The target is a DUF4878 domain-containing protein from Thermoactinomycetaceae, possibly just one domain of it.

Target sequence: MSMRTKHLATMALLISLILPTACSTEDTSTAEQTAVRFYKEVWVNGNDKAAKSMLAEPKKTQELHKPMQQVKNEATQNPAIWVVKSPTDHQMGTRTILIYRPSDKRDYKVRLYKTQGTWKVISFQQNFDPKEGGYASFEAYQRLSSEYPDLKWKKIDNP

Starting minibinder: MIDEYERIFRDQVDRGIKLSAEDLEFARSVVEEKRAEVEAGGSSDEEIASLARAERYYEKLKQQ

Structure prediction before any mutation:
């Protein structure tokens, strides 16, 4: 009769690899991190499925068409970005995350609301595109750096 | 703007959130902006219905 005592030790080793770690508890689910991930899926990767899953409202899906076309026509690059929480636009539990890409001076705005424990995107736009004739509705970095000189932009080299 | 805030209004009513004075004033301003847009004309039936729902949620938020 063969004893499987080595099998029990093997299963214990597999179970012991389940470590209590805090590596996934840092800011992976913050509004800021969610906005950066959405930026990457929309304006870097053009990943329609991933971007749609982050939207709070399904009817916002049609607003993805223009940026997805633009990304498809551009070379794939992931340049550094500068990120900040809007100093003024945070009412009713919303968070507005402003993103500046200094390599081509593009500004992005992502607004989020936390529902059922998860940040979802409620609106998004590119505020400035030099190919489209300038600013849309906000001069995000240029205005903010002038009006709020003490604002702390977080630099992300590999978003 | 009203589309995203209608959903937020509903969520905060459902959760029983008591708004700060600042957030209540902001909610009022969102409703008033859309109401003015509808009163100016050209709004779709869906937009008018969305405003009506947002107004009902806003009244509830005031009373919480």

Every structure and outcome here comes from prediction, with nothing measured at the bench.

We begin with Asp3Met/Tyr5Glu/Asp23Glu/Phe26Leu, which ranks far worse than the starting design. No reliable pose emerges. In the parent, the binder's Tyr5, Asp23 and Phe26 all rest against the target's Met92, and Asp23 also hydrogen-bonds to its backbone. Disturbing that pocket from three sides probably costs the fit.

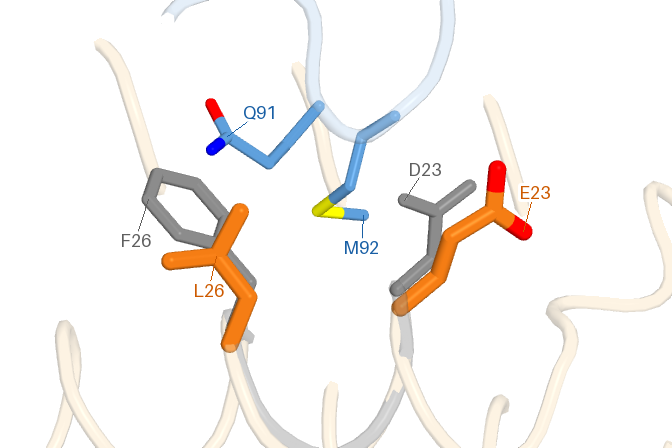
Asp23Glu and Phe26Leu on the parent's pose near target Gln91 and Met92, with old side chains gray, new ones orange and target residues blue. Throughout, dashed lines are the polar contacts of just the one model drawn; the description keeps to bonds found in a majority of the models.

With Arg7Phe/Gln12Leu/Phe26Tyr/Val30Ala, the ranking is essentially unchanged. Phe7 trades a salt bridge to the target's Glu57 for packing against its Ala56, Glu57, Tyr113 and Ile122. Leu12, however, cannot make the hydrogen bonds that Gln12 made to the target's Tyr113 and Met92 backbone. Gains and losses may cancel.

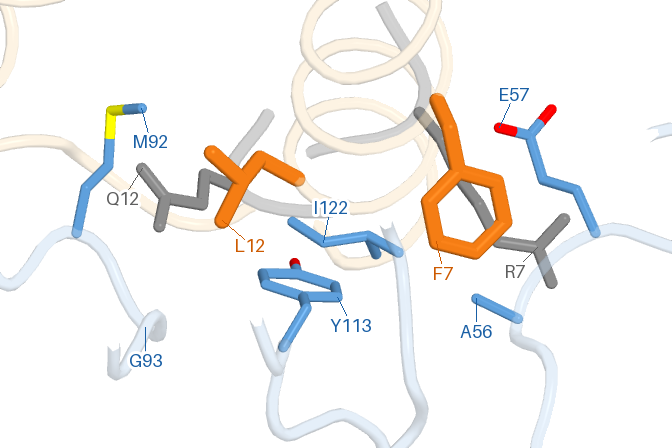
Arg7Phe and Gln12Leu among target Ala56, Glu57, Met92, Tyr113 and Ile122.

Under Tyr5Glu/Arg7Lys/Asp23Glu/Glu46Lys, the modelled interface deteriorates sharply, leaving no dependable pose. Tyr5Glu and Asp23Glu have now appeared together twice, so both are suspects. Glutamate lacks the ring that the binder's Tyr5 lays against the target's Met92, Thr94 and Arg111.

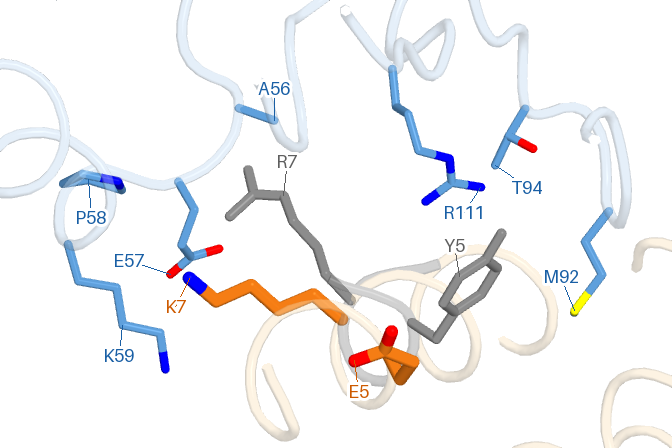
Tyr5Glu and Arg7Lys, overlaid on the parent's pose near target Glu57, Met92, Thr94 and Arg111.

Asp11Gly/Arg15Tyr also ranks far worse, and the binder cannot be placed with confidence. The parent's Arg15 only grazes the target, whereas Asp11 packs against and hydrogen-bonds to the target's Tyr113. Glycine removes that side chain and tends to weaken helices, making it the likelier cause.

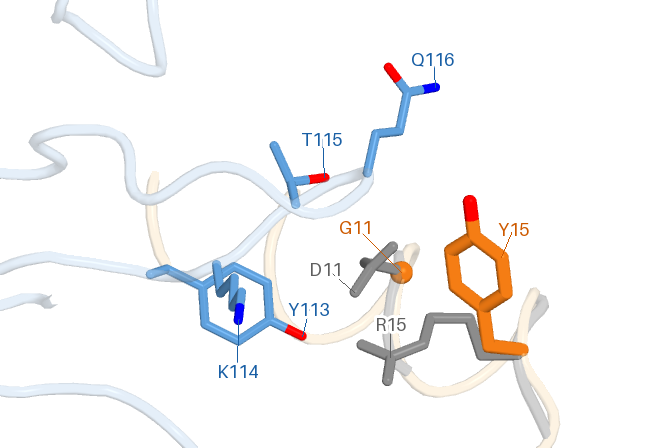
Asp11Gly and Arg15Tyr, overlaid on the parent's pose beside target Tyr113 through Gln116.

For Ile8Tyr/Phe26Tyr/Glu46Asn, the result is a steep drop in rank. There is no trustworthy pose to inspect, but Tyr26 was accommodated earlier and the parent's Glu46 is peripheral. That points toward the binder's position 8, where isoleucine fits between the target's Met92 and Tyr113 and tyrosine may be too bulky.

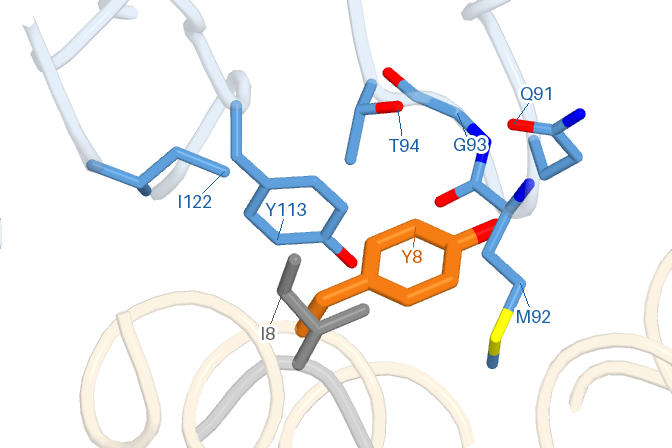
Ile8Tyr, overlaid on the parent's pose near target Met92, Thr94, Tyr113 and Ile122.

With Arg7Phe/Gln12Arg/Glu22Asp, the modelled interface improves, and this variant becomes the parent. Phe7 again covers the target's patch around Ala56 and Ile122, but this time position 12 keeps both hydrogen bonds. The binder's Asp3 and Arg10 gain salt bridges to the target's Lys60 and Glu57, and Asp11 bonds to the target's Thr115. Aromatic packing seems to pay when the polar contacts survive.

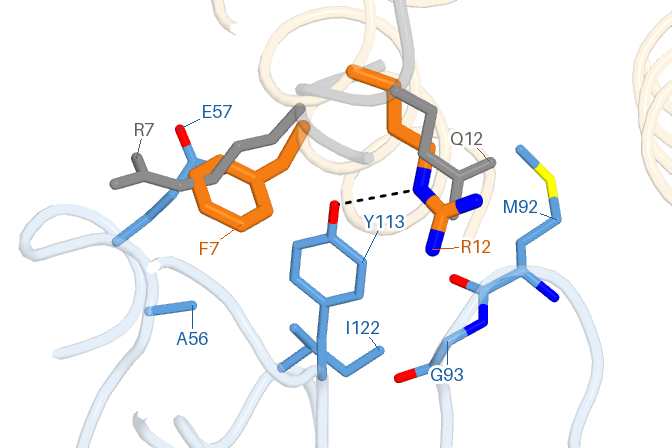
Arg7Phe and Gln12Arg with target Ala56, Glu57, Met92, Tyr113 and Ile122.

Arg12Gln/Asp14Glu ranks better than that parent and replaces it. The restored Gln12 makes the same two hydrogen bonds, Glu14 has no lasting contact with the target, and Arg10 loses its salt bridge. The contacts don't explain the gain, although glutamate generally suits a helix better than aspartate does.

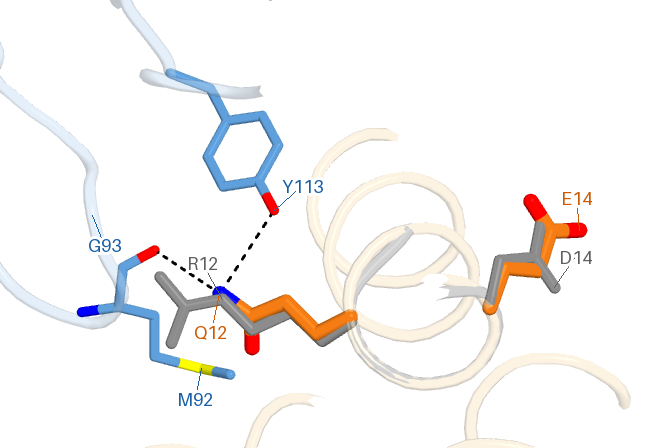
Arg12Gln and Asp14Glu, shown with target Met92, Gly93 and Tyr113.

Next comes Asp11Thr/Arg15Ser/Phe26Glu, which ranks far worse. Thr11 still touches the target's Tyr113 but loses the hydrogen bonds to it and to Thr115. Glu26 gains a bond to the target's Met92 backbone, yet puts a charge beside that greasy side chain, and the binder's Ile8 and Leu19 lose contact with it. Either change could be costly.

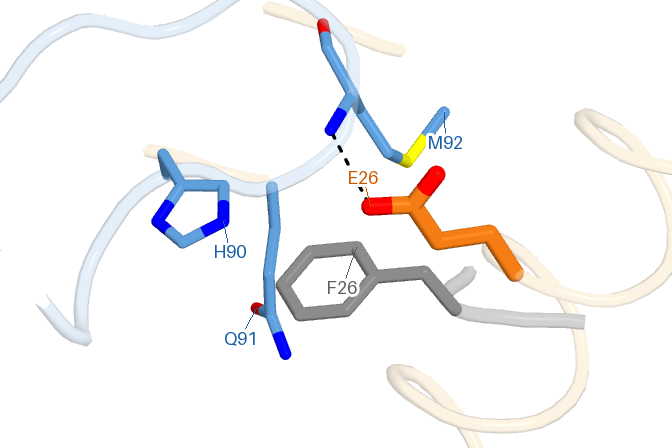
Phe26Glu beside target His90, Gln91 and Met92.

The modelled interface deteriorates badly with Glu4Asp/Phe7Leu/Gln12Arg/Asp23Asn. The binder adopts a different pose, with Arg12 meeting the target's Glu147 and Tyr148, and Asn23 its Arg143, Ser146 and Glu147. Arg12 was compatible with the original site before, so the lost anchors at binder positions 4, 7 and 23 are the more plausible explanation.

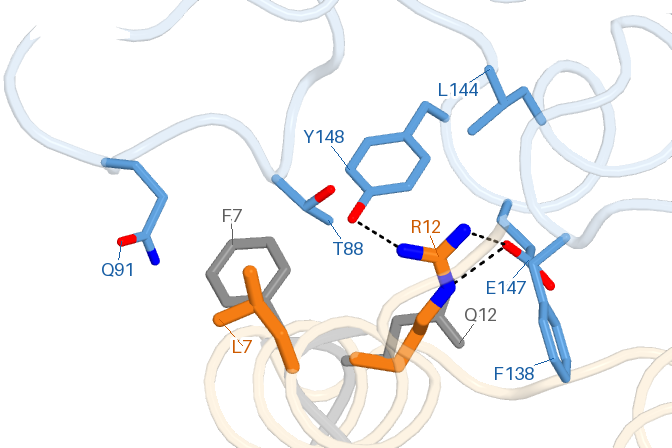
Gln12Arg and Phe7Leu, with the parent laid onto the new pose near target Thr88, Gln91, Glu147 and Tyr148.

Glu4Asp/Phe7Ile/Asp23Ser falls far below the parent too. None of the three new side chains holds a steady contact. Aspartate may be too short to reach the target's Arg111 and Ser123 as Glu4 did, isoleucine lacks the broad face of Phe7, and serine gives up the bond to the target's Met92 backbone.

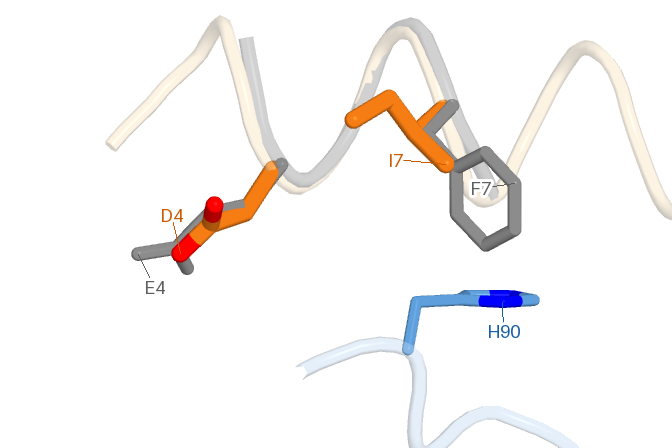
Phe7Ile and Glu4Asp, with the parent laid onto the new pose and target His90 drawn.

Gln12Met/Arg15Leu ranks far worse and yields no convincing pose. Methionine cannot reproduce the hydrogen bonds from the binder's Gln12 to the target's Tyr113 and Met92 backbone. Still, the earlier variant with Leu12 held level, so losing those bonds may be only part of the story, and Leu15 may contribute.

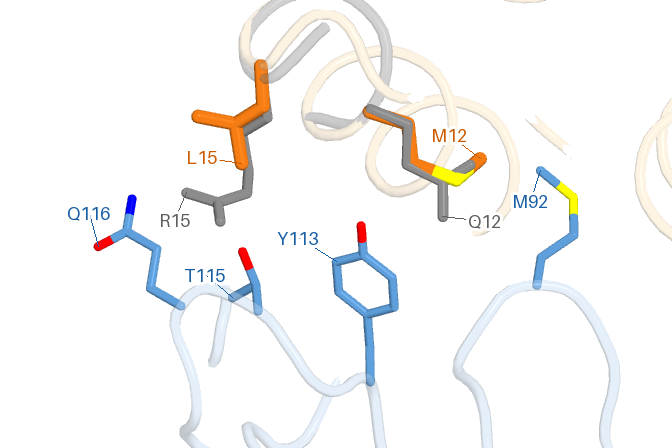
Gln12Met and Arg15Leu, overlaid on the parent's pose near target Met92, Tyr113, Thr115 and Gln116.

Phe9Met/Arg15Gln/Asp22Glu/Arg56Ala improves the modelled interface and is carried forward as the parent. Gln15 settles against the target's Gln116, which arginine only brushed, while Met9 makes less contact with the target's Met92 than phenylalanine did. The binder's positions 22 and 56 have no steady target contact. The new packing may help, but no single change can claim the credit.

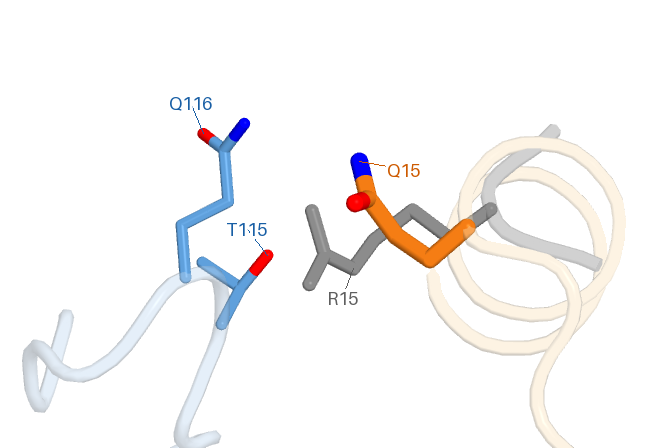
Arg15Gln beside target Thr115 and Gln116.

With Asp3Tyr/Asp11Leu, the ranking drops a long way. The parent's Asp3 hardly meets the target, and Tyr3 finds no stable partner. Leu11 keeps the packing against the target's Tyr113 but cannot hydrogen-bond to it or to Thr115. As with threonine, packing alone seems a poor substitute for aspartate's bonds.

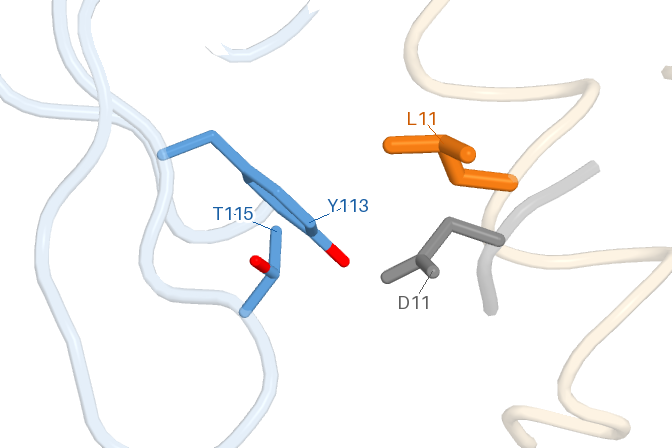
Asp11Leu next to target Tyr113 and Thr115.

Ile8Met/Met9Tyr/Asp23Asn ranks much worse than the parent. Tyr9 does pack against the target's Met92, but Met8 shifts from that residue to the target's Thr94, and Asn23 loses the backbone hydrogen bond. A backbone NH would favor aspartate's charged acceptor over a neutral amide, which may account for part of the loss.

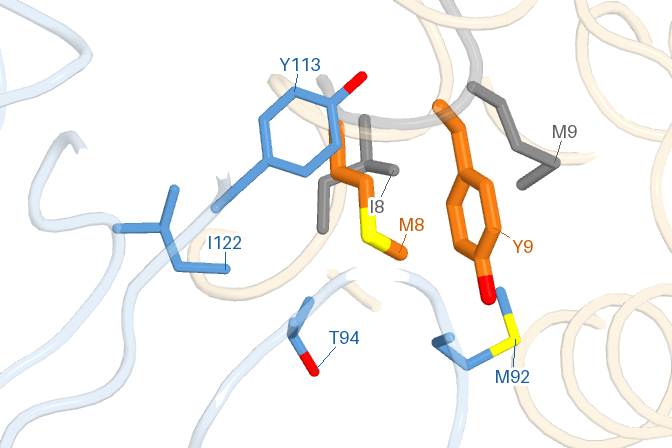
Ile8Met and Met9Tyr among target Met92, Thr94, Tyr113 and Ile122.

Asp11Tyr/Ala27Leu ranks worse, though the setback is not severe. Tyr11 packs against the target's Tyr113 and Thr115 and bonds to its Gln116 backbone, perhaps partly making up for aspartate's lost bonds. Leu27 still touches the target's Met92, but Ile8 and Gln12 lose their hold on it, suggesting that the larger side chains displace the binder.

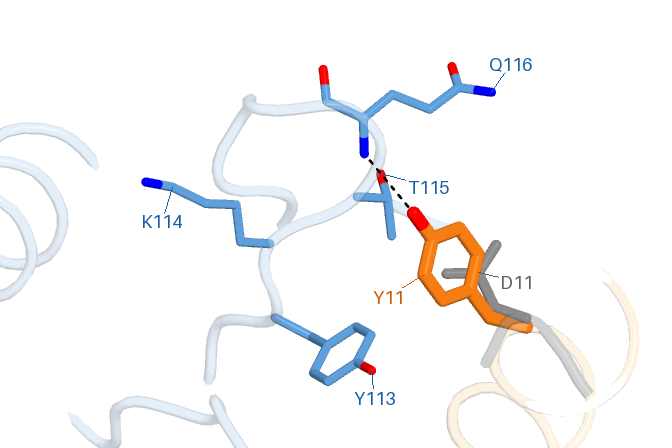
Asp11Tyr alongside target Tyr113 through Gln116.

Given Asp3Gln/Glu4Leu, the modelled interface deteriorates markedly. Leu4 packs against the target's Ile122 but forfeits the salt bridge to its Arg111 and the hydrogen bond to its Ser123. Since binder position 3 makes little contact either way, the missing glutamate is the stronger suspect.

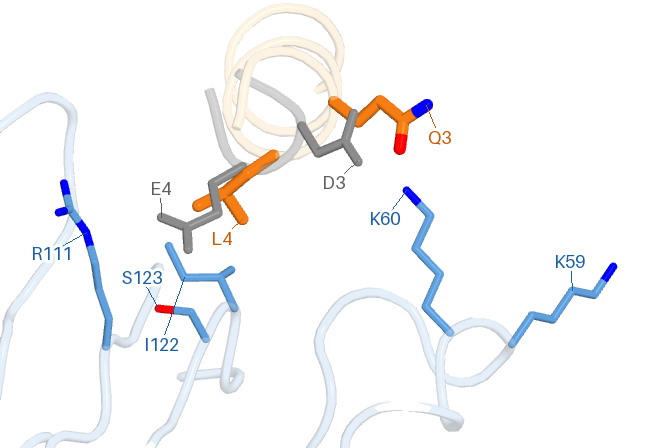
Glu4Leu and Asp3Gln near target Lys59, Lys60, Arg111, Ile122 and Ser123.

Tyr5Arg/Phe7Pro/Gln12Ser ranks far worse, with no credible pose. Arg5 would bring a positive charge toward the target's Arg111, where tyrosine made a hydrogen bond. Pro7 removes the aromatic packing and may distort the first helix, and Ser12 may not reach the target's Met92 backbone. Any of these could be responsible.

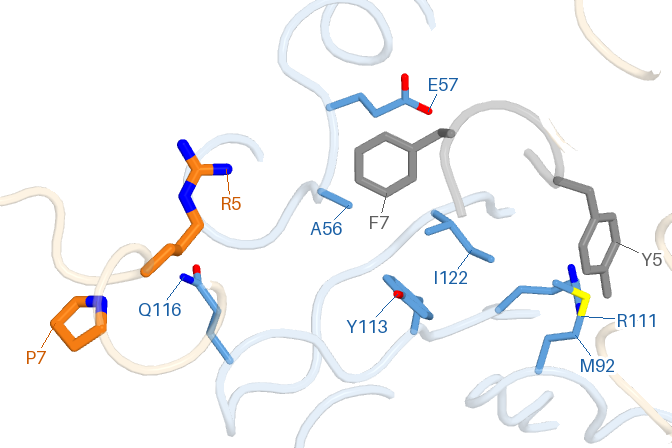
Tyr5Arg and Phe7Pro, overlaid on the parent's pose near target Ala56, Glu57, Met92, Arg111, Tyr113 and Ile122.

The best design overall is therefore the standing parent, which differs from the start by Arg7Phe/Phe9Met/Asp14Glu/Arg15Gln/Arg56Ala. It ranks far better than the starting design, and its interface is predicted with confidence.

Final sequence: MIDEYEFIMRDQVEQGIKLSAEDLEFARSVVEEKRAEVEAGGSSDEEIASLARAEAYYEKLKQQ

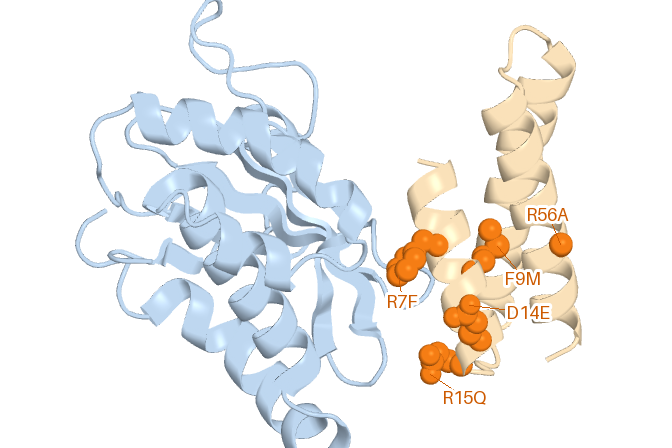
The final complex, with the target pale blue, the binder pale orange and side chains that differ from the start as orange spheres.

So what does this target want? The predictions favor a binder that surrounds the target's Met92 using two helices: aromatic rings at positions 5 and 26, a compact hydrophobe such as Ile8, and a small Ala27. Asp23 and Gln12 add hydrogen bonds to that methionine's backbone, and arginine can also serve at 12.

Along the binder's first helix, they favor Phe7 over the target's Ala56, Glu57, Tyr113 and Ile122, with polar partners on either side. Glu4 reaches the target's Arg111 and Ser123, Asp11 bonds to its Tyr113 and Thr115, and Gln15 rests against its Gln116.

They disfavor shortening Glu4, putting hydrophobes in place of Glu4 or Asp11, replacing Asp23 even with close relatives, charging position 5, crowding position 8, and placing glycine or proline in the first helix. Because the changes always came in groups, each of these preferences remains an inference.